Designing a minibinder against a Bacillales ABC-three component system protein

The target was an ABC-three component system protein from Bacillales, or possibly one domain of it. Its site was a largely helical surface, with hydrophobic side chains at the center and charged ones around the rim.

Target sequence: MHDQVVDYYLMVRDQFKELDTISPYQFEKIATQVKGCYLTLIETNENQEEVFSMLVVWLNEKTGKISQPACEIIISFFIQNCEVFS

The starting binder, 68 residues long: SERERRALRKRIEAAEEVQRDITSLIRRQIEESPGDGEKREGRKRRLEYLQKRFRRALAALRERLEAA

Structure prediction before any mutation:
């Protein structure tokens, strides 16, 4: 689990250089927050599109430096991993 | 089980953290909105809606935690 998040961080950082300012620790914490929040909200039949949009806004504000398109890709990846459960 | 309880607590904590951040953001946006235009009222309605949805979802998780 720890290694998966680090591997993903390195891959996304390669695509979005603005992530150079975010430590692997911060990225792992963000992943935990996104997965927990997403799972919590969709279990009560929340609109998935609405939850996605809220999380993108949240990430953009929390980081201050990561563009909205980059946030969309990052949140999409975290949500996909939530749904592919092993 | 103890593993299930720990997982539920982590989900509750994660959701509460996002709720606090998003709520603070929307409140700040309301305070920065000039006058009482339609944008300001729309943000107030969005805040009420999001808080209601978080409340419902977190209540469901807390019930599961008590039963676990």
């Amino acid at each position: 689990m720890h290694d998966q998040v680090v591997d993903y961080y390195l891959m996304v950082r390669d695509q979005f250089k603005e992530l150079d300012t975010i430590s692997p620790y911060q990225f792992e914490k963000i992943a935990t927050q996104v997965k927990g929040c997403y799972l919590t909200l969709i279990e009560t039949n929340e609109n998935q599109e609405e939850v996605f949009s809220m999380l993108v806004v949240w990430l953009n504000e929390k980081t201050g430096k990561i563009s909205q398109p980059a946030c969309e890709i990052i949140i999409s990846f975290f949500i996909q991993n939530c749904e592919v459960f092993s | 089980s103890e593993r299930e309880r720990r997982a539920l607590r982590k989900r509750i904590e994660a959701a509460e953290e996002v709720q606090r951040d998003i709520t603070s953001l929307i409140r700040r946006q309301i305070e920065e909105s000039p006058g009482d235009g339609e944008k300001r009222e729309g943000r107030k309605r969005r805040l009420e809606y999001l808080q209601k949805r978080f409340r419902r979802a977190l209540a469901a998780l807390r019930e599961r935690l008590e039963a676990a």

The binder laid two helices across the site. The first ran past target residues Q33, G36, T40 and W58, and the second past L41, E43 and E50. All structures and verdicts here came from prediction, and no affinity was measured. Each round changed the best design so far and was compared with it.

1. We begin on the binder's second helix, with Y49->W and L58->F. Y49 had hydrogen-bonded to target E50 and rested against it, while L58 only grazed target T40. The pair was predicted to be harmless but no improvement, and was set aside. W49 still lay against E50, without the hydrogen bond, and F58 leaned on T40. Binder A14 lost its contacts, so gains and losses may have cancelled.

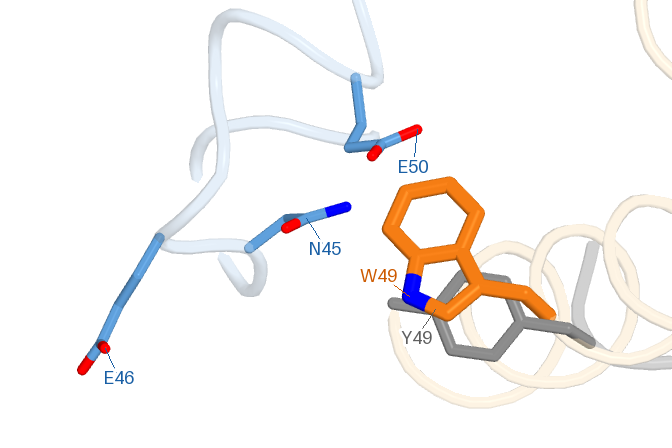
Y49->W near target N45, E46 and E50, with the old side chain in gray, the new one in orange and target residues in blue. Only one of the repeated predictions is pictured each time, with dashes for its possible hydrogen bonds; the text goes by what most predictions agree on, which may be fewer bonds.

2. Next came R64->Y, at a binder arginine that formed a salt bridge with target E43. This was predicted to impair binding severely, and the binder could no longer be placed reliably. Tyrosine is uncharged and bulky, so losing the charge pair was a likely part of the cost.

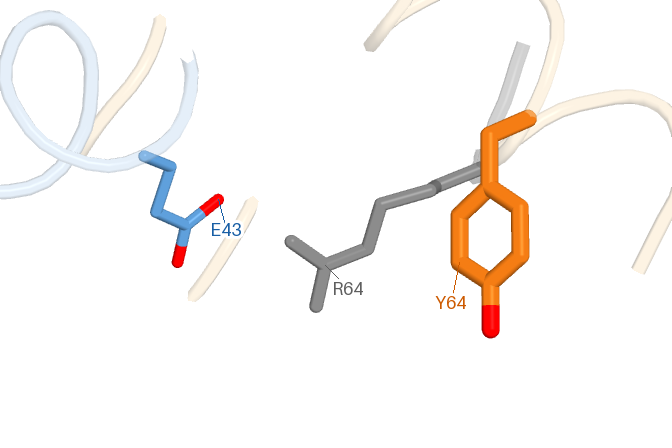
R64->Y beside target E43, with the variant laid onto the earlier design's pose.

3. On the binder's first helix, A15->D was combined with R28->H. A15 had sat against target T40, and R28 had paired with target E61. The result was computed to be highly unfavorable, with no dependable bound arrangement. Aspartate may have forced a charge into a snug spot, and histidine would make a poorer partner for glutamate, but the two effects could not be separated.

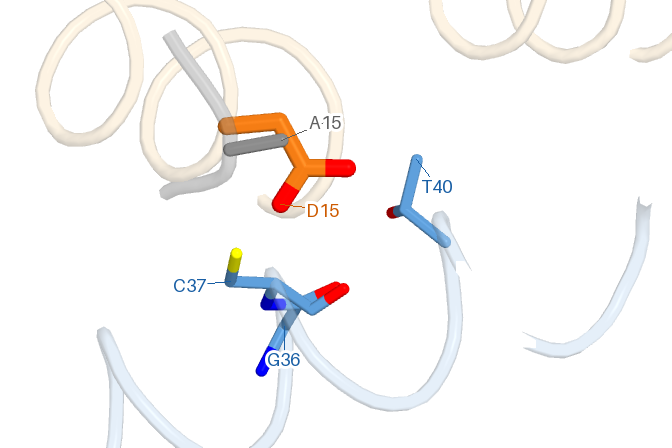
A15->D near target G36, C37 and T40, with the variant superimposed on the earlier design's pose.

4. The substitution L25->Q replaced a binder leucine that rested on target E61. The modelled interaction got stronger, and this became the best design so far. Q25 kept that contact, reached target W58 and hydrogen-bonded to its backbone, although binder R28 lost its salt bridge. A longer, flexible, polar side chain plausibly suited this edge of the site.

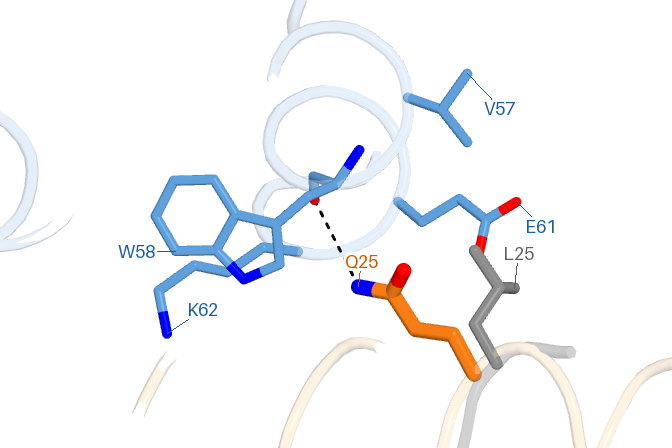
L25->Q among target V57, W58, E61 and K62.

5. The same binder position changed again with Q25->M, together with R53->K. Q25 had contacted target W58 and E61, while R53 by then only brushed target L41, N45 and E46. Predicted binding was about unchanged, so Q25 and R53 stayed. M25 lay against target V57 and E61, and K53 hydrogen-bonded to N45. Either the glutamine's hydrogen bond was dispensable, or the new contacts made up for it.

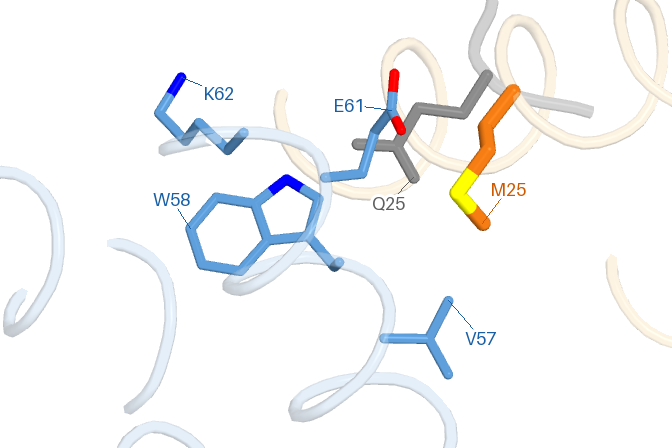
Q25->M among target V57, W58, E61 and K62.

6. With R64->K, the binder's salt-bridge partner for target E43 became a lysine. The substitution was predicted to be harmful and was dropped. K64 still formed the bridge, so the contacts alone did not explain the loss. Arginine's longer reach and broad guanidinium group may engage E43 in a way that neither lysine nor tyrosine could.

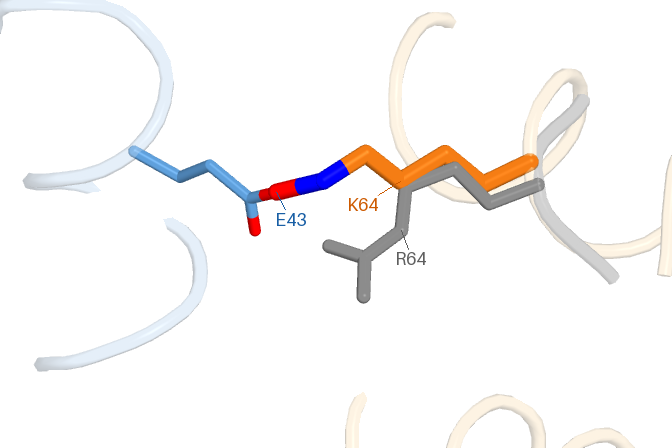
R64->K beside target E43.

7. This round paired K10->S with V18->F. Binder K10 had made only glancing contact with target T32 and S86, whereas V18 nestled among target Q33, C37 and W58. Together they were predicted to impair binding greatly, leaving the binder's position uncertain. A phenyl ring crowding the valine's space seemed the likelier cause, though neither substitution was tried alone.

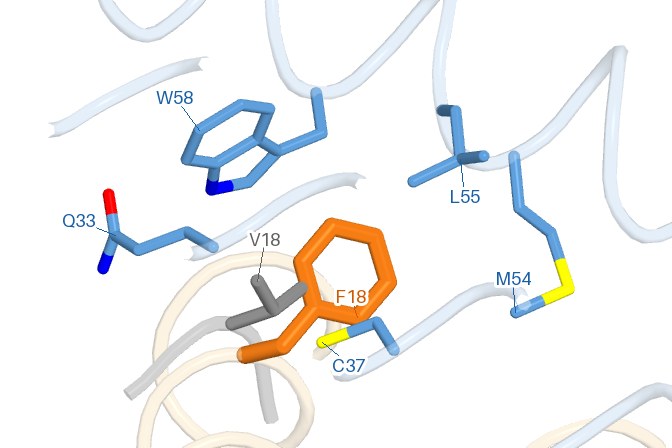
V18->F near target Q33, C37, M54 and W58.

8. Then came L50->I, at a binder leucine that lay against target M54. It was computed to be favorable and was carried forward alongside Q25. Yet I50 scarcely reached M54, so added contact could not account for the gain. The differently branched side chain might have altered how the binder's helices sat together.

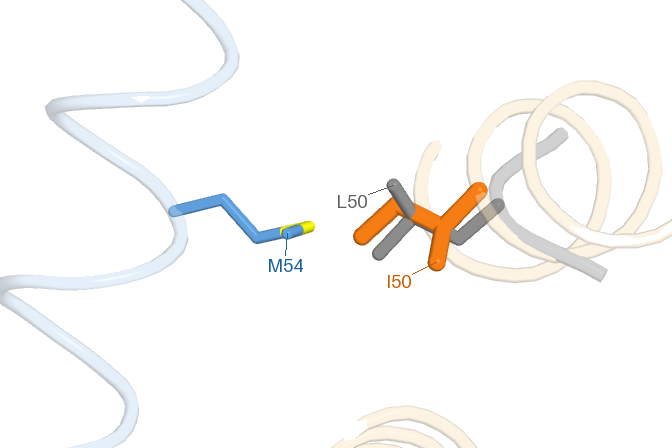
L50->I beside target M54.

9. The substitutions D21->E and R46->Y were made together. Binder D21 had rested on target W58, hydrogen-bonded to it and formed a salt bridge with target K62; R46 had no consistent partner. The pair was predicted to be harmless, with no gain, and was not kept. E21 preserved both polar links, and Y46 just skimmed target M54. The carboxylate probably mattered more than the exact chain length.

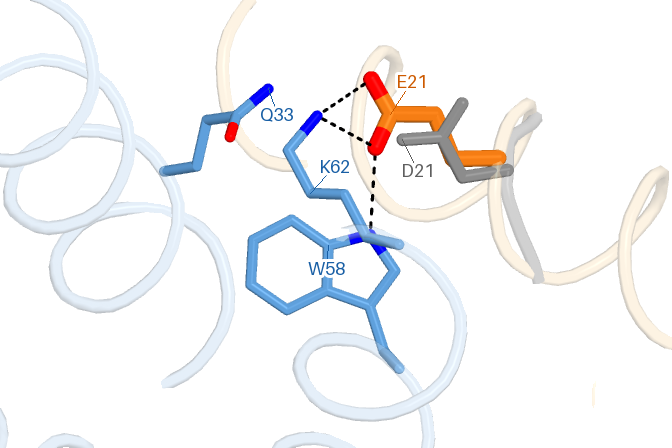
D21->E near target Q33, W58 and K62.

10. Two binder residues became alanine in E17->A and I22->A. E17 had hydrogen-bonded to target Q33, and I22 had covered target M54 and W58. The modelled interaction got much weaker, and no convincing complex emerged. Alanine could supply neither the hydrogen bond nor the same hydrophobic cover, and either loss, or both, could have been responsible.

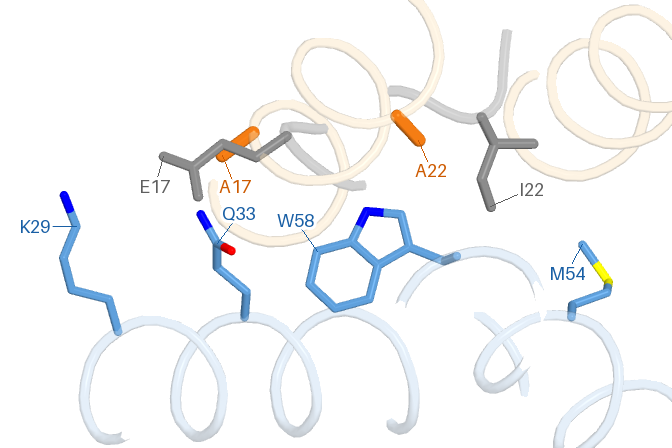
I22->A and E17->A near target K29, Q33, M54 and W58.

11. Back on the binder's second helix, R53->Q came with L61->V. In the best design so far, R53 hydrogen-bonded to target N45 and paired with target E50, while L61 touched target T40. The combination was predicted to improve binding, and both substitutions were kept. Q53 made only faint contacts, V61 met target T40 and E43, and binder R11 and L58 settled against T40. Smaller side chains perhaps allowed a closer fit there, but neither substitution could be credited alone.

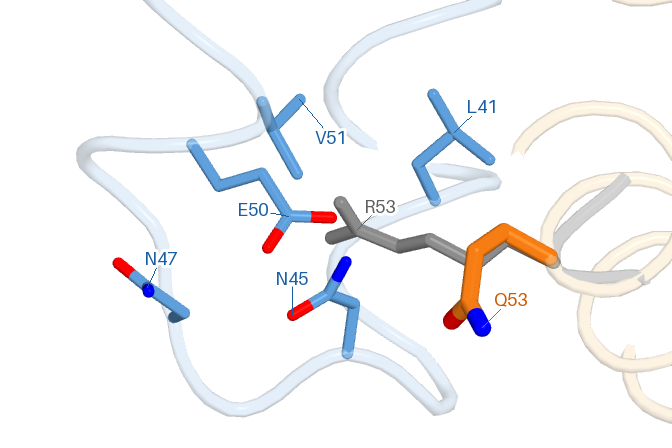
R53->Q near target L41, N45 and E50.

12. The single substitution A15->L enlarged the binder alanine facing target T40. It was predicted to be very harmful and was discarded. L15 reached target C37 and L41 as well as T40, but binder V18 lost target Q33, F54 lost C37, and R11 lost target G36. Leucine seemed to wedge the surfaces apart, and a shortage of room would also fit the earlier result with aspartate.

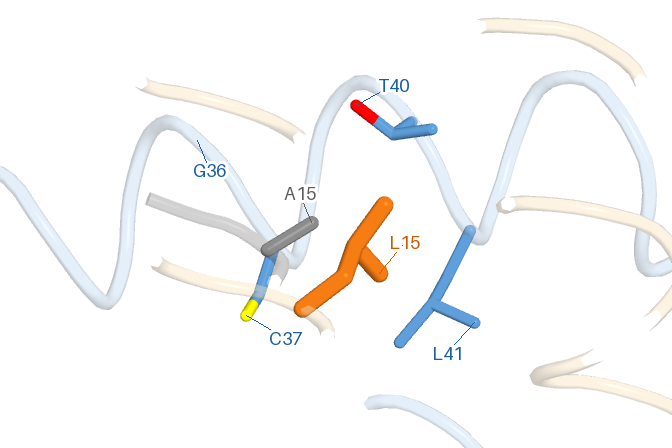
A15->L among target G36, C37, T40 and L41.

13. With L58->I, a binder leucine now resting on target T40 gave way to its isomer. The modelled interaction was about as strong as before, and leucine stayed. I58 drew back from T40, while binder R11 traded its own packing there for backbone hydrogen bonds involving target L39 and T40. As with phenylalanine earlier, this position appeared to tolerate a different hydrophobic shape.

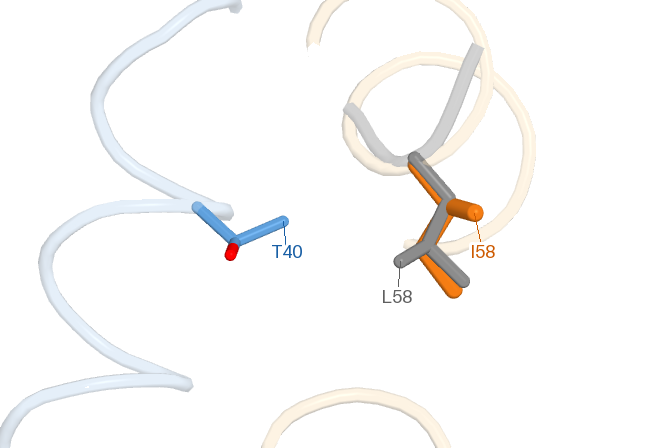
L58->I beside target T40.

14. Next was A14->I, where the binder's alanine lay against target Q33 and G36. This was computed to be strongly unfavorable and was not retained. I14 kept both contacts and added target T32, so no missing contact explained the drop. Glycine lets a neighboring helix approach closely, and a branched side chain opposite G36 may have strained that fit.

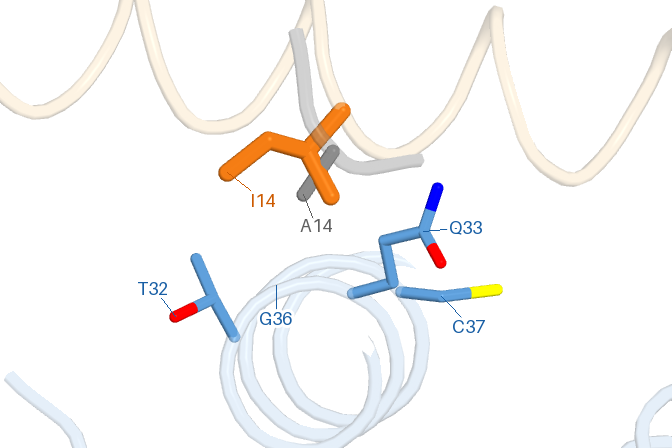
A14->I among target T32, Q33, G36 and C37.

15. The substitution R11->G removed a binder side chain that stretched over target G36, L39 and T40 and formed a salt bridge with target E43. It was predicted to impair binding drastically, and the complex lost any well-defined arrangement. Glycine offered neither packing nor charge, and it may also have loosened the helix.

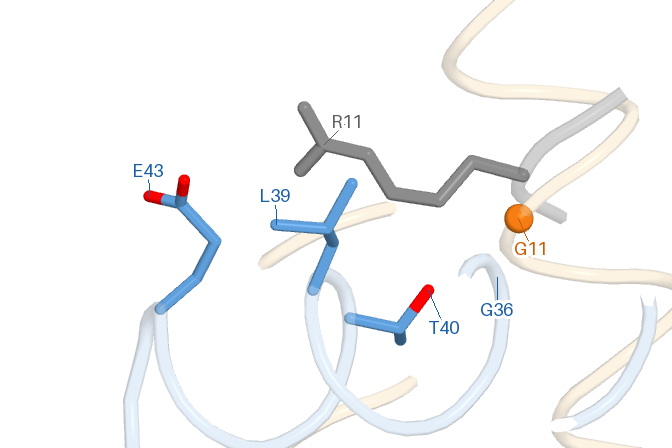
R11->G near target G36, L39, T40 and E43.

16. Here K10->F accompanied A60->V. Binder K10 had no regular target contact, and A60 lay just within reach of target E43 and T44. The modelled interaction got weaker, and both were left behind. F10 found no steady partner; V60 pressed on T44, while binder V61 lost E43 and R11 shifted its contacts. Valine may have nudged the helix outward, although a cost from the phenylalanine could not be excluded.

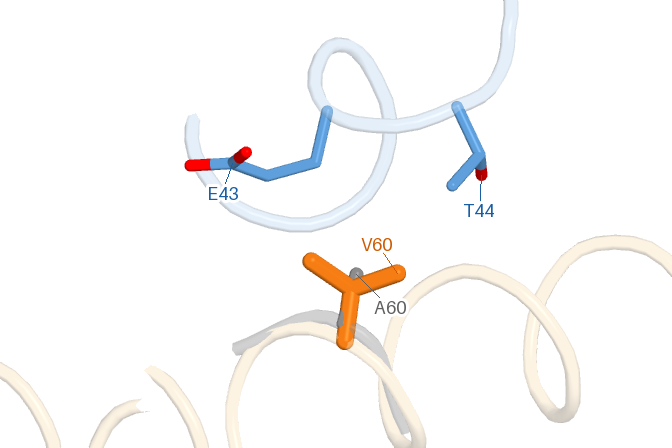
A60->V beside target E43 and T44.

The best design overall was the one from round 11, carrying L25->Q, L50->I, R53->Q and L61->V. It was predicted to bind far better than the start, and its interface was modelled with confidence.

Final sequence: SERERRALRKRIEAAEEVQRDITSQIRRQIEESPGDGEKREGRKRRLEYIQKQFRRALAAVRERLEAA

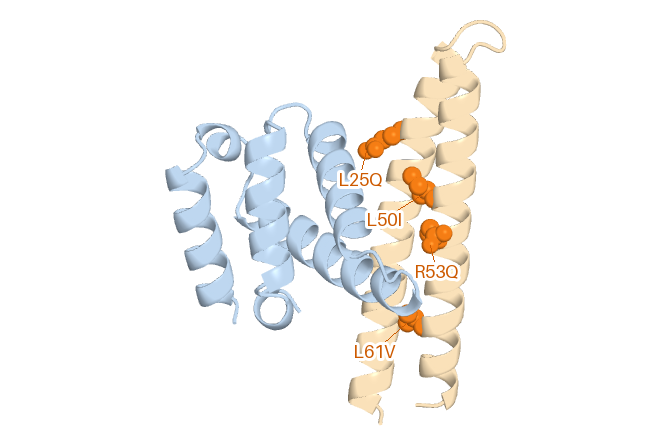
The whole final complex, with the target in pale blue, the binder in pale orange and side chains that differ from the start as orange spheres.

So what did this target want? The predictions favored a close fit along target G36, C37 and T40, with alanine at binder positions 14 and 15. They also favored arginine at binder positions 11 and 64, both paired with target E43. Binder V18, I22, F54 and A57 supplied hydrophobic cover over target C37, L41, M54 and W58, although none was tested alone.

Around that center, the favored design used binder E17 to hydrogen-bond with target Q33, an acidic residue at 21 for target W58 and K62, and Y49 for target E50. Binder Q25 ended up resting on target E61, with Q29 providing a hydrogen bond there. Isoleucine was preferred at binder position 50, as were glutamine at 53 and valine at 61 taken together, while 58 accepted several hydrophobic shapes.

The predictions argued against enlarging either central alanine or replacing either arginine facing target E43, even with lysine at 64. Less certainly, because these came in pairs, they discouraged extra bulk at binder positions 18 and 60 and trimming 17 and 22. At this site, touching more of the target did not by itself make a better predicted binder.